The binder covers a patch of beta strands, loops and short helical stretches on its target, a lipid/polyisoprenoid-binding YceI-like domain-containing protein from Bacteroidota. This surface mixes nonpolar side chains with polar and charged ones.

The target sequence is: MMIGQLIEKEQIPQFKFIAAPEDKSATFKEKLEGALRLGNEFKAKTEISFQTDSGPKRIETTVWSLTDKYLQIKSGVLIPLKSILEIEY

The binder is a 126-residue nanobody that starts as: QVQLQESGGGLVQAGGSLRLSCAASGRTDSIDLMGWYRQAPGKEREFVATILWRNITNYADSVKGRFTISRDNAKNTVYLQMNSLKPEDTAVYYCAAEDENSDSLPGYNDDGYDYWGQGTQVTVSS

Computed backbone of the complex, before any changes:
Amino acid sequence: MMIGQLIEKEQIPQFKFIAAPEDKSATFKEKLEGALRLGNEFKAKTEISFQTDSGPKRIETTVWSLTDKYLQIKSGVLIPLKSILEIEY
Amino acid sequence: QVQLQESGGGLVQAGGSLRLSCAASGRTDSIDLMGWYRQAPGKEREFVATILWRNITNYADSVKGRFTISRDNAKNTVYLQMNSLKPEDTAVYYCAAEDENSDSLPGYNDDGYDYWGQGTQVTVSS
């Protein structure tokens, strides 16, 4: 079971991102590249948990793009890779 | 060191348009995320739009479809094209930038940005 309170992407602005206990940005970048392909080809949802100042949160969404520091999800929302706790697709 | 200078603000009637510019100078090769924030009198500063070096953009829900952020990397300048302006868009608009080597996590919150401009006033009359 993925850690974090399930929220909607519209709630993300209510929270501050903070760094996850371990920076797995490189690992998650690899997984997010896979999730990007699946989201585009199969309309598959990806579950992402991330750390905030109000504790861990999780969302279920489609991955749109990524950079070395950020993941972009549906509607253009950006999540810092350093804040990500887990990714499942 | 990076300096940001906003311009393009002014007075405009509701329904009108303005284009804001943010010129970056100094060590601009270290800039990745840039964005626009705004602060109305008596309110906290709020997110408007961001753009990454690769032109990946993000918008506040309140401005989607009306505002467009873009960047001209040759001029080290970011733009905010504001269409269909409403009185509630009245605010001081600030440009912000994140250093790519920063440990900050800006997201929607304004405390993650390394550099800020001094702001430009936008006033939309009814």
């Amino acid at each position: 079971m993925m850690i974090g309170q399930l929220i909607e992407k519209e709630q993300i602005p209510q929270f501050k991102f903070i760094a996850a206990p371990e920076d797995k940005s490189a690992t998650f970048k690899e997984k997010l590249e896979g999730a990007l392909r699946l989201g585009n080809e199969f309309k598959a949802k990806t579950e992402i948990s991330f750390q905030t100042d109000s504790g861990p949160k999780r969302i279920e969404t489609t991955v749109w793009s990524l950079t070395d520091k950020y993941l972009q999800i549906k509607s253009g929302v950006l999540i810092p890779l350093k804040s990500i706790l887990e990714i499942e697709y | 060191q990076v300096q940001l200078q906003e311009s393009g603000g002014g007075l405009v009637q509701a329904g009108g348009s303005l284009r804001l510019s943010c010129a970056a100078s100094g060590r601009t090769d270290s800039i990745d995320l840039m964005g626009w924030y705004r602060q109305a009198p008596g309110k906290e500063r709020e997110f408007v739009a961001t753009i990454l070096w690769r032109n990946i953009t993000n918008y506040a829900d309140s401005v989607k479809g009306r505002f467009t952020i873009s960047r001209d990397n040759a001029k080290n300048t970011v733009y905010l094209q504001m269409n269909s302006l409403k009185p509630e868009d009245t605010a001081v608009y600030y440009c912000a930038a994140e250093d790519e080597n920063s440990d900050s996590l800006p997201g929607y919150n304004d405390d993650g940005y390394d550099y800020w401009g001094q702001g430009t006033q936008v006033t939309v009359s009814s």

Residues are numbered sequentially along each chain, not by an antibody scheme, and CDR1, CDR2 and CDR3 are the nanobody's binding loops. Each design is made from, and compared with, the best so far, called the baseline. All structures and outcomes here are computed predictions, not measurements, and real binding may differ.

## Design 1: positions 33 and 105

Introduced into the binder, alanine in place of Leu33 in CDR1 and isoleucine in place of Leu105 in CDR3 leave predicted affinity about the same. One mutation shortens a side chain and the other moves its branch point. Neither this design nor the starting nanobody is placed reliably on the target, so contacts cannot be compared.

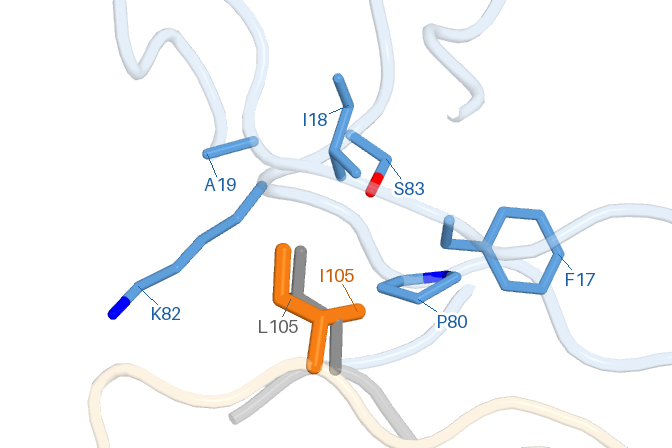
Isoleucine (orange) in place of Leu105 (gray), with target residues including Ile18, Ala19 and Pro80 in blue. In every panel, a dashed line is a polar contact in that particular model; the text goes by what most predictions agree on, which may be fewer bonds.

## Design 2: positions 100 and 105

Modelled with the target, the CDR3 variant with valine in place of Glu100 and isoleucine in place of Leu105 seems no different as a binder. It does adopt a defined position: Val100 forms a backbone hydrogen bond with target Lys69, and Ile105 rests against target Ile18, Ala19 and Pro80. Plausible contacts need not mean an improvement, and the starting sequence remains the baseline.

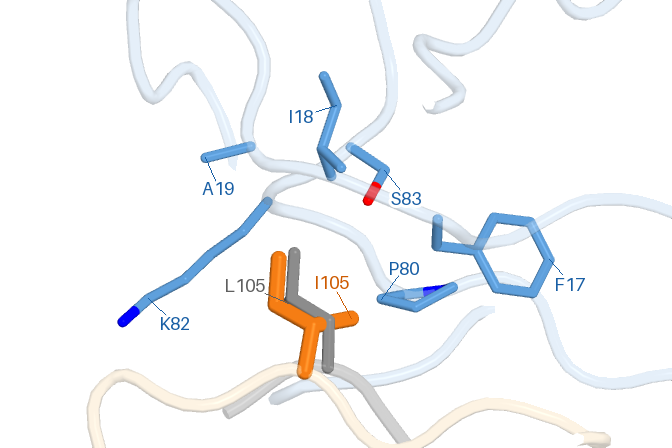
Isoleucine in place of Leu105, beside target Phe17, Ile18, Ala19 and Pro80.

## Design 3: positions 33, 56, 109 and 111

If tryptophan goes in place of Leu33, glutamine in place of both Ile56 and Asn109, and tryptophan in place of Asp111, the baseline is predicted to be the better binder. These mutations span all three loops and add two bulky rings. With no dependable arrangement before or after, contacts cannot explain the decline.

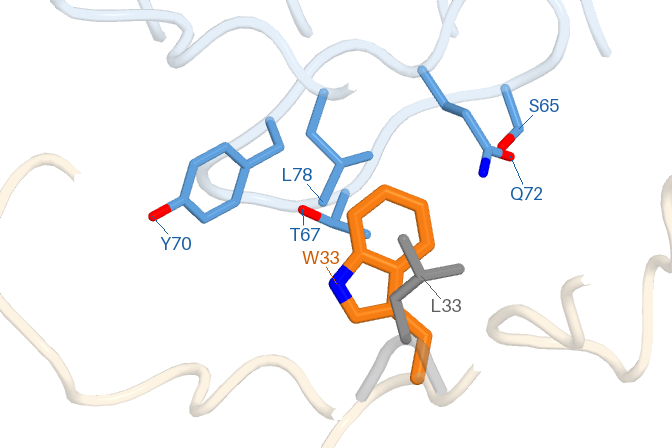
Tryptophan in place of Leu33 near target Tyr70, Gln72 and Leu78, with the old binder laid onto the new pose.

## Design 4: position 54

The variant with glutamate in place of Arg54, in CDR2, is expected to bind more strongly than the baseline. The nanobody now settles into a defined position, with Glu54 against target Thr67. Reversing the charge may suit a surface that carries Lys69 and other lysines, although Glu54 itself forms no salt bridge. This mutation is carried forward.

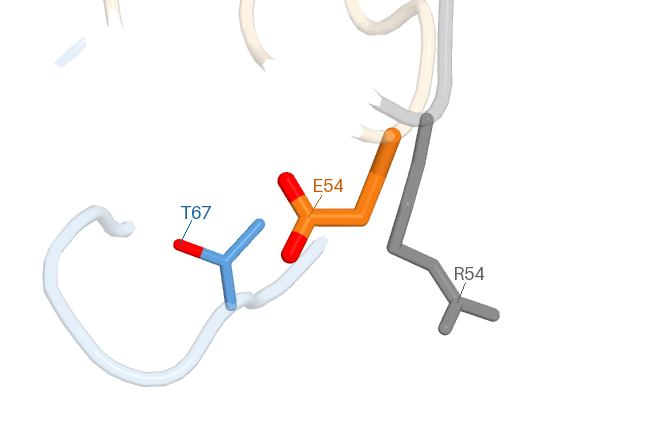
Glutamate in place of Arg54, beside target Thr67.

## Design 5: position 105

Introduced into CDR3, asparagine in place of Leu105 compromises predicted affinity. In the baseline, the leucine nestles among target Phe17, Ile18, Ala19, Pro80 and Lys82, whereas the variant has no reliable placement. Asparagine is similar in size but polar, so it probably makes a poor partner for this largely nonpolar patch.

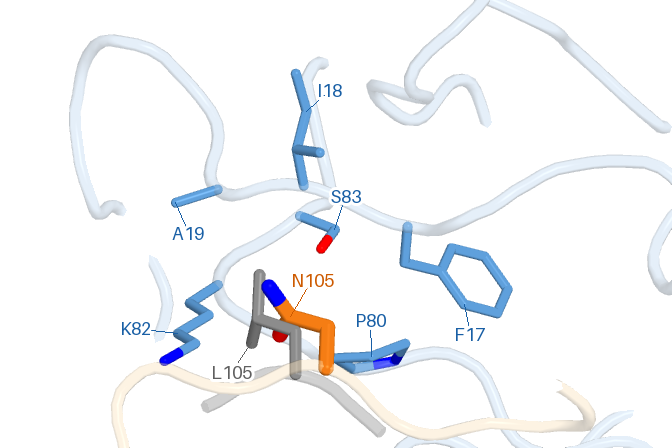
Asparagine in place of Leu105, with target Phe17, Ile18, Ala19, Pro80 and Lys82.

## Design 6: positions 50, 98, 103 and 108

With valine in place of Thr50, aspartate in place of both Glu98 and Tyr108, and asparagine in place of Asp103, the modelled nanobody seems a far weaker binder. In the baseline, Glu98 and Asp103 form salt bridges with target Lys69 and Lys82 respectively. Tyr108 lies against target Ile12, Pro13 and Val77, while Thr50 only grazes target Leu78.

The variant's position is uncertain. Shortening one acid, neutralizing another and exchanging a ring for a charge could each contribute.

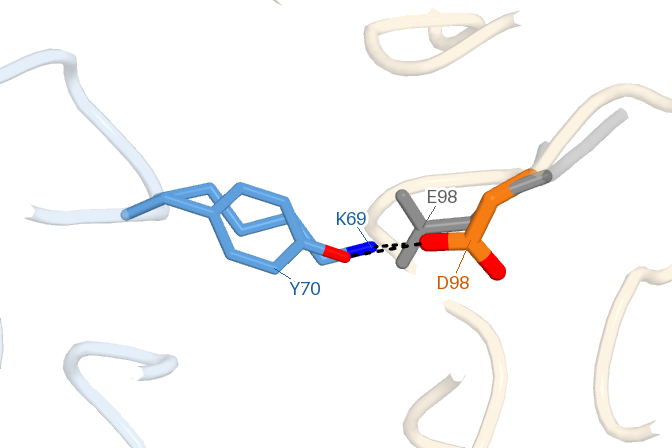
Aspartate in place of Glu98, beside target Lys69 and Tyr70.

## Design 7: position 106

If asparagine goes in place of Pro106 in CDR3, the baseline is expected to remain the better binder. The proline only brushes target Phe17, Tyr70 and Pro80, yet without it no convincing complex emerges. Because proline restricts the backbone, it may hold its neighbours Leu105 and Tyr108 in a useful shape.

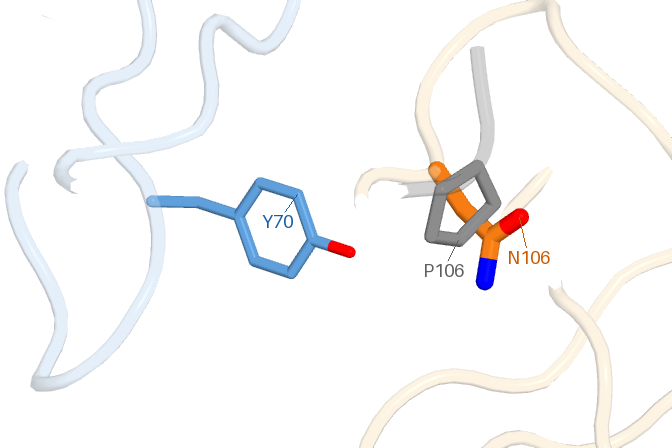
Asparagine in place of Pro106, near target Tyr70.

## Design 8: positions 98 and 111

The CDR3 variant with tyrosine in place of Glu98 and glutamate in place of Asp111 is predicted to bind on par with the baseline. Glu98 bridges to target Lys69 and both hydrogen bonds and packs with target Tyr70, whereas Tyr98 merely skims that ring. Glu111 preserves the salt bridge to target Lys16.

Other binder residues appear to compensate: Asp32 takes up the contacts with target Tyr70, and Glu100 trades its backbone hydrogen bond with target Lys69 for a salt bridge. Neither mutation is kept.

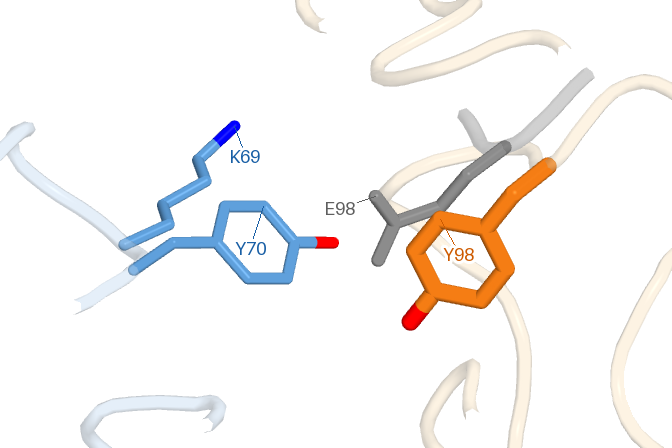
Tyrosine in place of Glu98, beside target Lys69 and Tyr70.

## Design 9: position 58

Introduced into CDR2, leucine in place of Asn58 lowers predicted affinity. The asparagine sits against target Gly76 and Leu78, and the variant loses its defined position. Despite these nonpolar neighbours, the site may prefer a flat, polar group to a branched hydrocarbon.

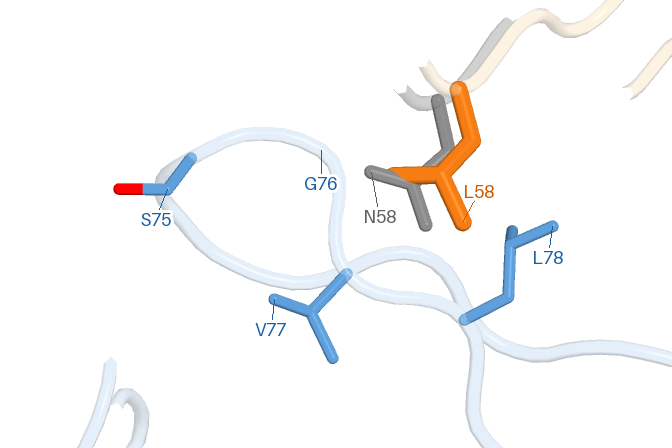
Leucine in place of Asn58, with target Ser75, Gly76, Val77 and Leu78.

## Design 10: positions 105 and 108

The variant with tyrosine in place of Leu105 and phenylalanine in place of Tyr108 seems a weaker binder when modelled with the target. Both original residues cover nonpolar surface, around target Pro80 and Pro13 respectively, and the new contacts are uncertain. A ring may crowd position 105, or the hydroxyl lost from position 108 may matter.

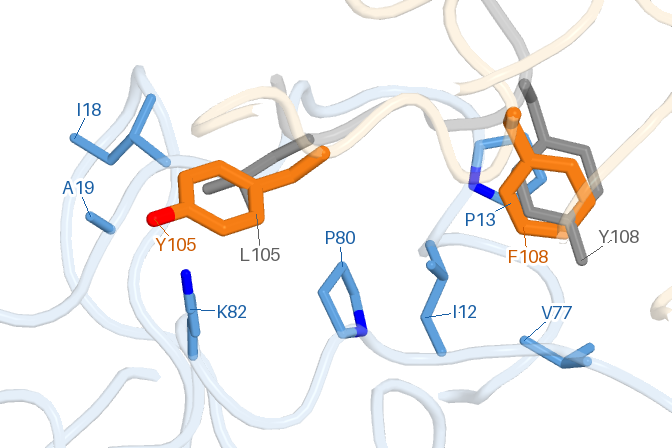
Tyrosine in place of Leu105 and phenylalanine in place of Tyr108, with target Pro13, Ile18, Val77 and Pro80.

## Design 11: positions 56 and 111

With lysine in place of Ile56 and glutamate in place of Asp111, the design is predicted to fall behind the baseline. Ile56, in CDR2, leans on target Ser65 and Gln72, and the variant cannot be placed with confidence. Since Glu111 is tolerated in design 8, suspicion falls on the flexible, charged lysine, though it is not tested alone.

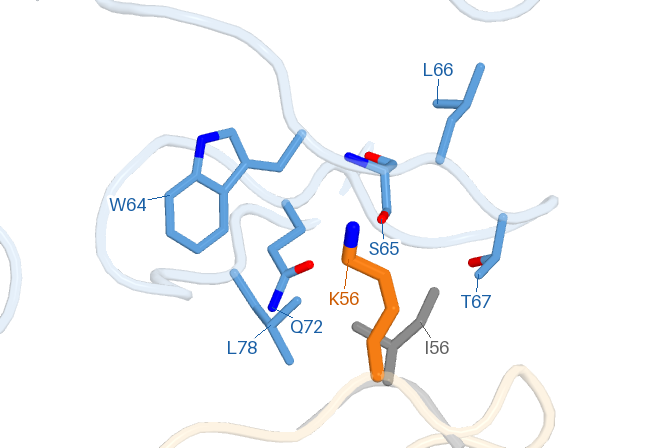
Lysine in place of Ile56 near target Ser65 and Gln72, with the variant laid onto the earlier design's pose.

## Design 12: positions 52, 54, 57 and 100

The variant with methionine in place of Leu52, serine in place of Glu54, tyrosine in place of Thr57 and aspartate in place of Glu100 is expected to bind more weakly than the baseline. Before mutation, Leu52 meets target Tyr70 and Leu78, while Thr57 and Glu100 make backbone hydrogen bonds with target Gln72 and Lys69 respectively. Afterwards, no clear interface forms. Losing the helpful Glu54 beside target Thr67 is one of several possible causes.

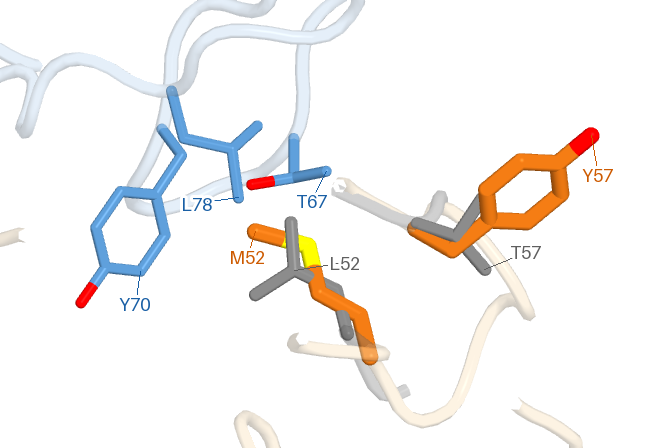
Methionine in place of Leu52 and tyrosine in place of Thr57, with target Thr67, Tyr70 and Leu78.

## Design 13: positions 58 and 111

Introduced together, glutamate in place of Asn58 and tyrosine in place of Asp111 reduce predicted affinity. The first puts a charge where asparagine meets target Gly76 and Leu78, and the second removes the acid paired with target Lys16. Either could account for the poorly defined complex that results.

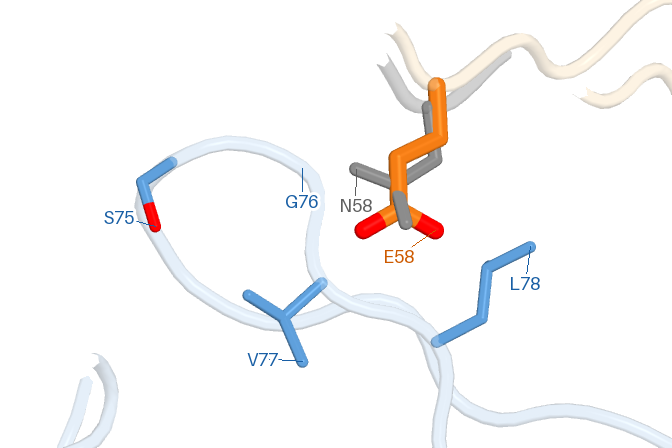
Glutamate in place of Asn58, beside target Gly76, Val77 and Leu78.

## Design 14: positions 98, 103, 104 and 105

Modelled with threonine in place of Glu98, glutamate in place of Asp103, tyrosine in place of Ser104 and valine in place of Leu105, the nanobody seems a weaker binder. Its placement is unreliable, so only the old contacts offer clues. Threonine cannot reproduce the salt bridge to target Lys69, and valine may be too short for the patch around target Ile18 and Pro80. The other two CDR3 mutations may also play a part.

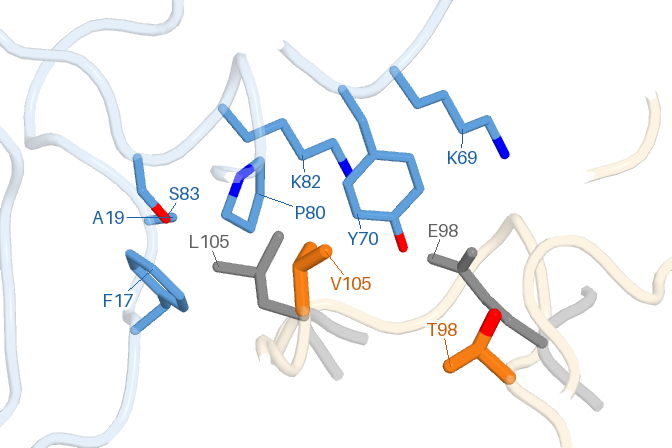
Valine in place of Leu105 and threonine in place of Glu98, with target Ala19, Lys69, Tyr70 and Pro80.

## Design 15: positions 107 and 108

If CDR3 takes aspartate in place of Gly107 and leucine in place of Tyr108, the baseline keeps its predicted advantage. Gly107 lightly touches target Phe17, and Tyr108 covers target Ile12, Pro13 and Val77, but the variant finds no settled position. The loop may need glycine's backbone freedom, tyrosine's broad ring, or both.

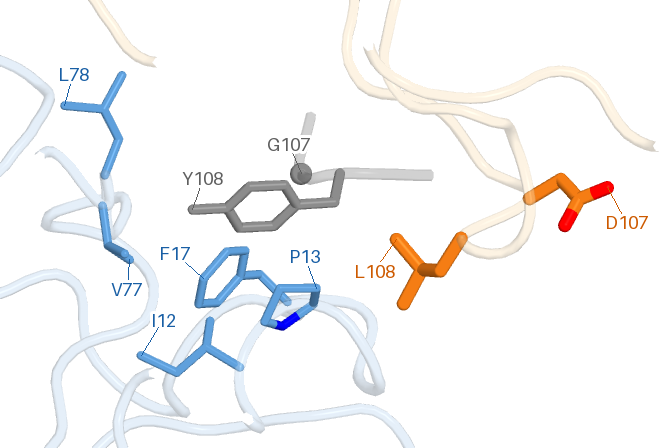
Leucine in place of Tyr108 and aspartate in place of Gly107 near target Pro13, Phe17 and Val77, with the variant laid onto the earlier design's pose.

## Design 16: positions 31 and 105

The variant with phenylalanine in place of Ile31 and isoleucine in place of Leu105 is predicted to bind more strongly than the baseline. Position 31, in CDR1, makes no lasting target contact in either form. Ile105 keeps leucine's packing with target Ile18, Ala19 and Pro80, but not with Phe17 or Lys82. Elsewhere, Asp103 gains a backbone hydrogen bond with target Lys82, Glu100 loses its own with target Lys69, and Asn58 leaves target Leu78.

These mixed changes do not clearly explain the gain, and designs 1 and 2 contain Ile105 without improving. Both mutations join Glu54 in the baseline.

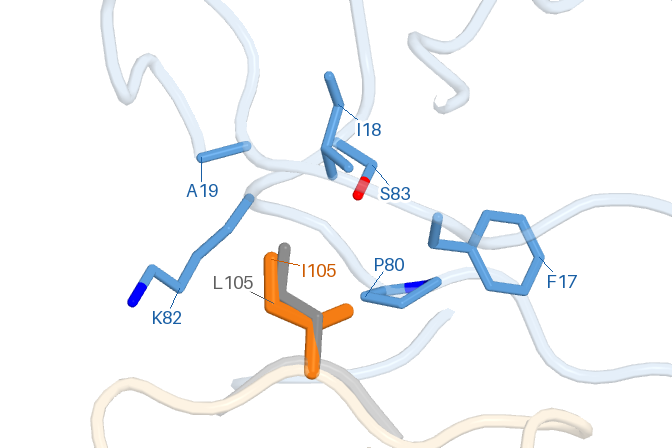
Isoleucine in place of Leu105, among target Phe17, Ile18, Ala19, Pro80 and Lys82.

## Design 17: positions 105 and 108

Introduced into CDR3, valine in place of Ile105 and arginine in place of Tyr108 severely compromise predicted affinity. Valine offers less surface to target Ile18, Ala19 and Pro80, while arginine brings a charge to where tyrosine meets target Ile12, Pro13 and Val77. No trustworthy complex remains, perhaps because both nonpolar contacts suffer at once.

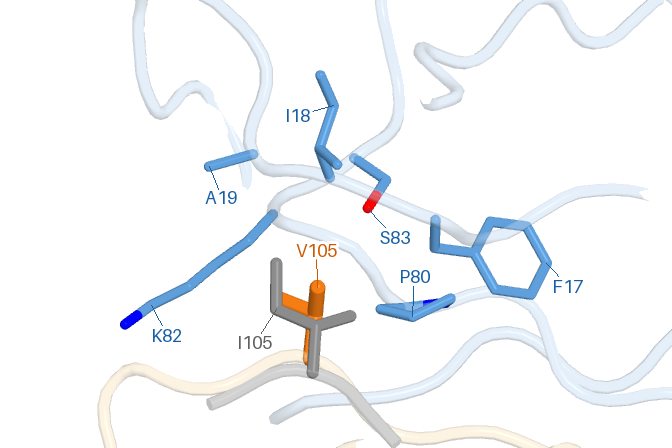
Valine in place of Ile105, beside target Ile18, Ala19 and Pro80.

## Design 18: positions 58, 100, 103 and 104

With histidine in place of Asn58, lysine in place of both Glu100 and Ser104, and glutamate in place of Asp103, the modelled nanobody seems a far stronger binder. His58 retains the contact with target Gly76 and extends to target Val77. Lys100 makes a backbone hydrogen bond with target Lys69, which Glu100 only grazes in the baseline. Glu103 gives up the backbone hydrogen bond with target Lys82, and position 104 still has no steady partner.

Histidine's flat, polar ring may fit its site well, but the contacts do not single out a cause for so large a gain. All four mutations are carried forward.

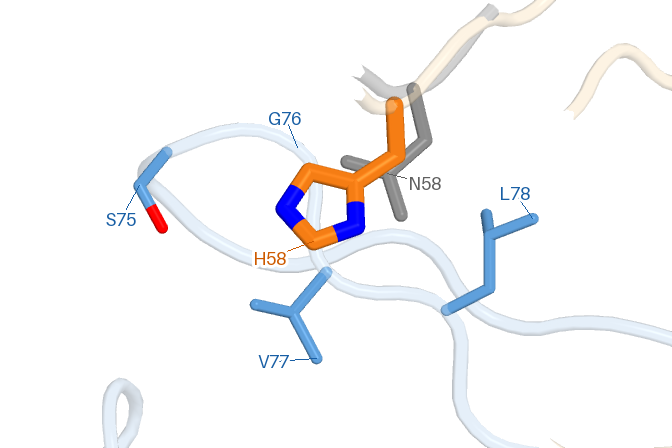
Histidine in place of Asn58, with target Ser75, Gly76, Val77 and Leu78.

## Design 19: position 109

If glycine goes in place of Asn109 in CDR3, the design is expected roughly to match the baseline as a binder. Asparagine's glancing contacts with target Pro13, Phe15 and Lys16 disappear, as does the packing of binder Glu98 against target Tyr70. The Asn109 side chain therefore appears to contribute little, and the baseline is unchanged.

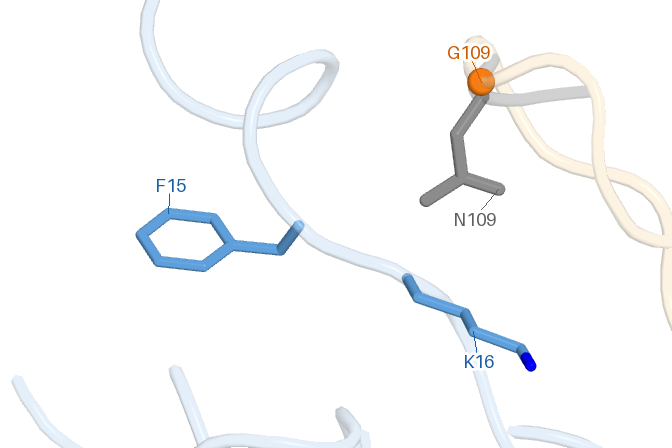
Glycine in place of Asn109, near target Phe15 and Lys16.

## What the target asks of a binder

Design 18 is the best overall and is predicted to bind far better than the starting nanobody, although confidence in its interface is only moderate. It carries the new residues Phe31, Glu54, His58, Lys100, Glu103, Lys104 and Ile105.

Its sequence is: QVQLQESGGGLVQAGGSLRLSCAASGRTDSFDLMGWYRQAPGKEREFVATILWENITHYADSVKGRFTISRDNAKNTVYLQMNSLKPEDTAVYYCAAEDKNSEKIPGYNDDGYDYWGQGTQVTVSS

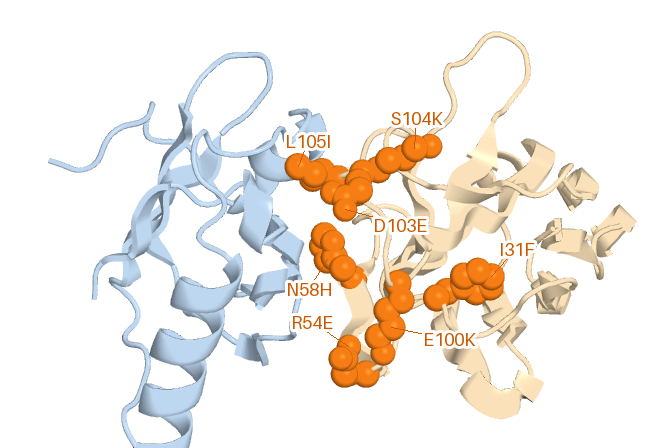
The whole final complex, with the target pale blue, the binder pale orange and the side chains that differ from the start as orange spheres.

In CDR3, the predictions favor isoleucine or leucine at position 105, against target Ile18, Ala19 and Pro80, followed by proline at 106. They also favor Tyr108, which in the final complex lies against target Pro13, Phe17, Val77 and Leu78 and hydrogen bonds to the backbone of that leucine. Every design replacing this tyrosine fares worse, though none changes it alone.

Target Tyr70 is met by binder Leu33, Leu52 and Glu98. The last also pairs with target Lys69, a role that another acid may be able to take over. Position 100 bonds through the backbone and does so with quite different side chains. In CDR2, the predictions favor glutamate over arginine at 54, isoleucine at 56 against target Ser65 and Gln72, the backbone hydrogen bond from Thr57 to target Gln72, and a flat, polar side chain such as histidine at 58.

The clearest things to avoid, each isolated by a single mutation, are arginine at 54, leucine at 58 and asparagine at 105 or 106. The predictions also argue, less directly, against a charge at 108, which appears in both of the largest losses.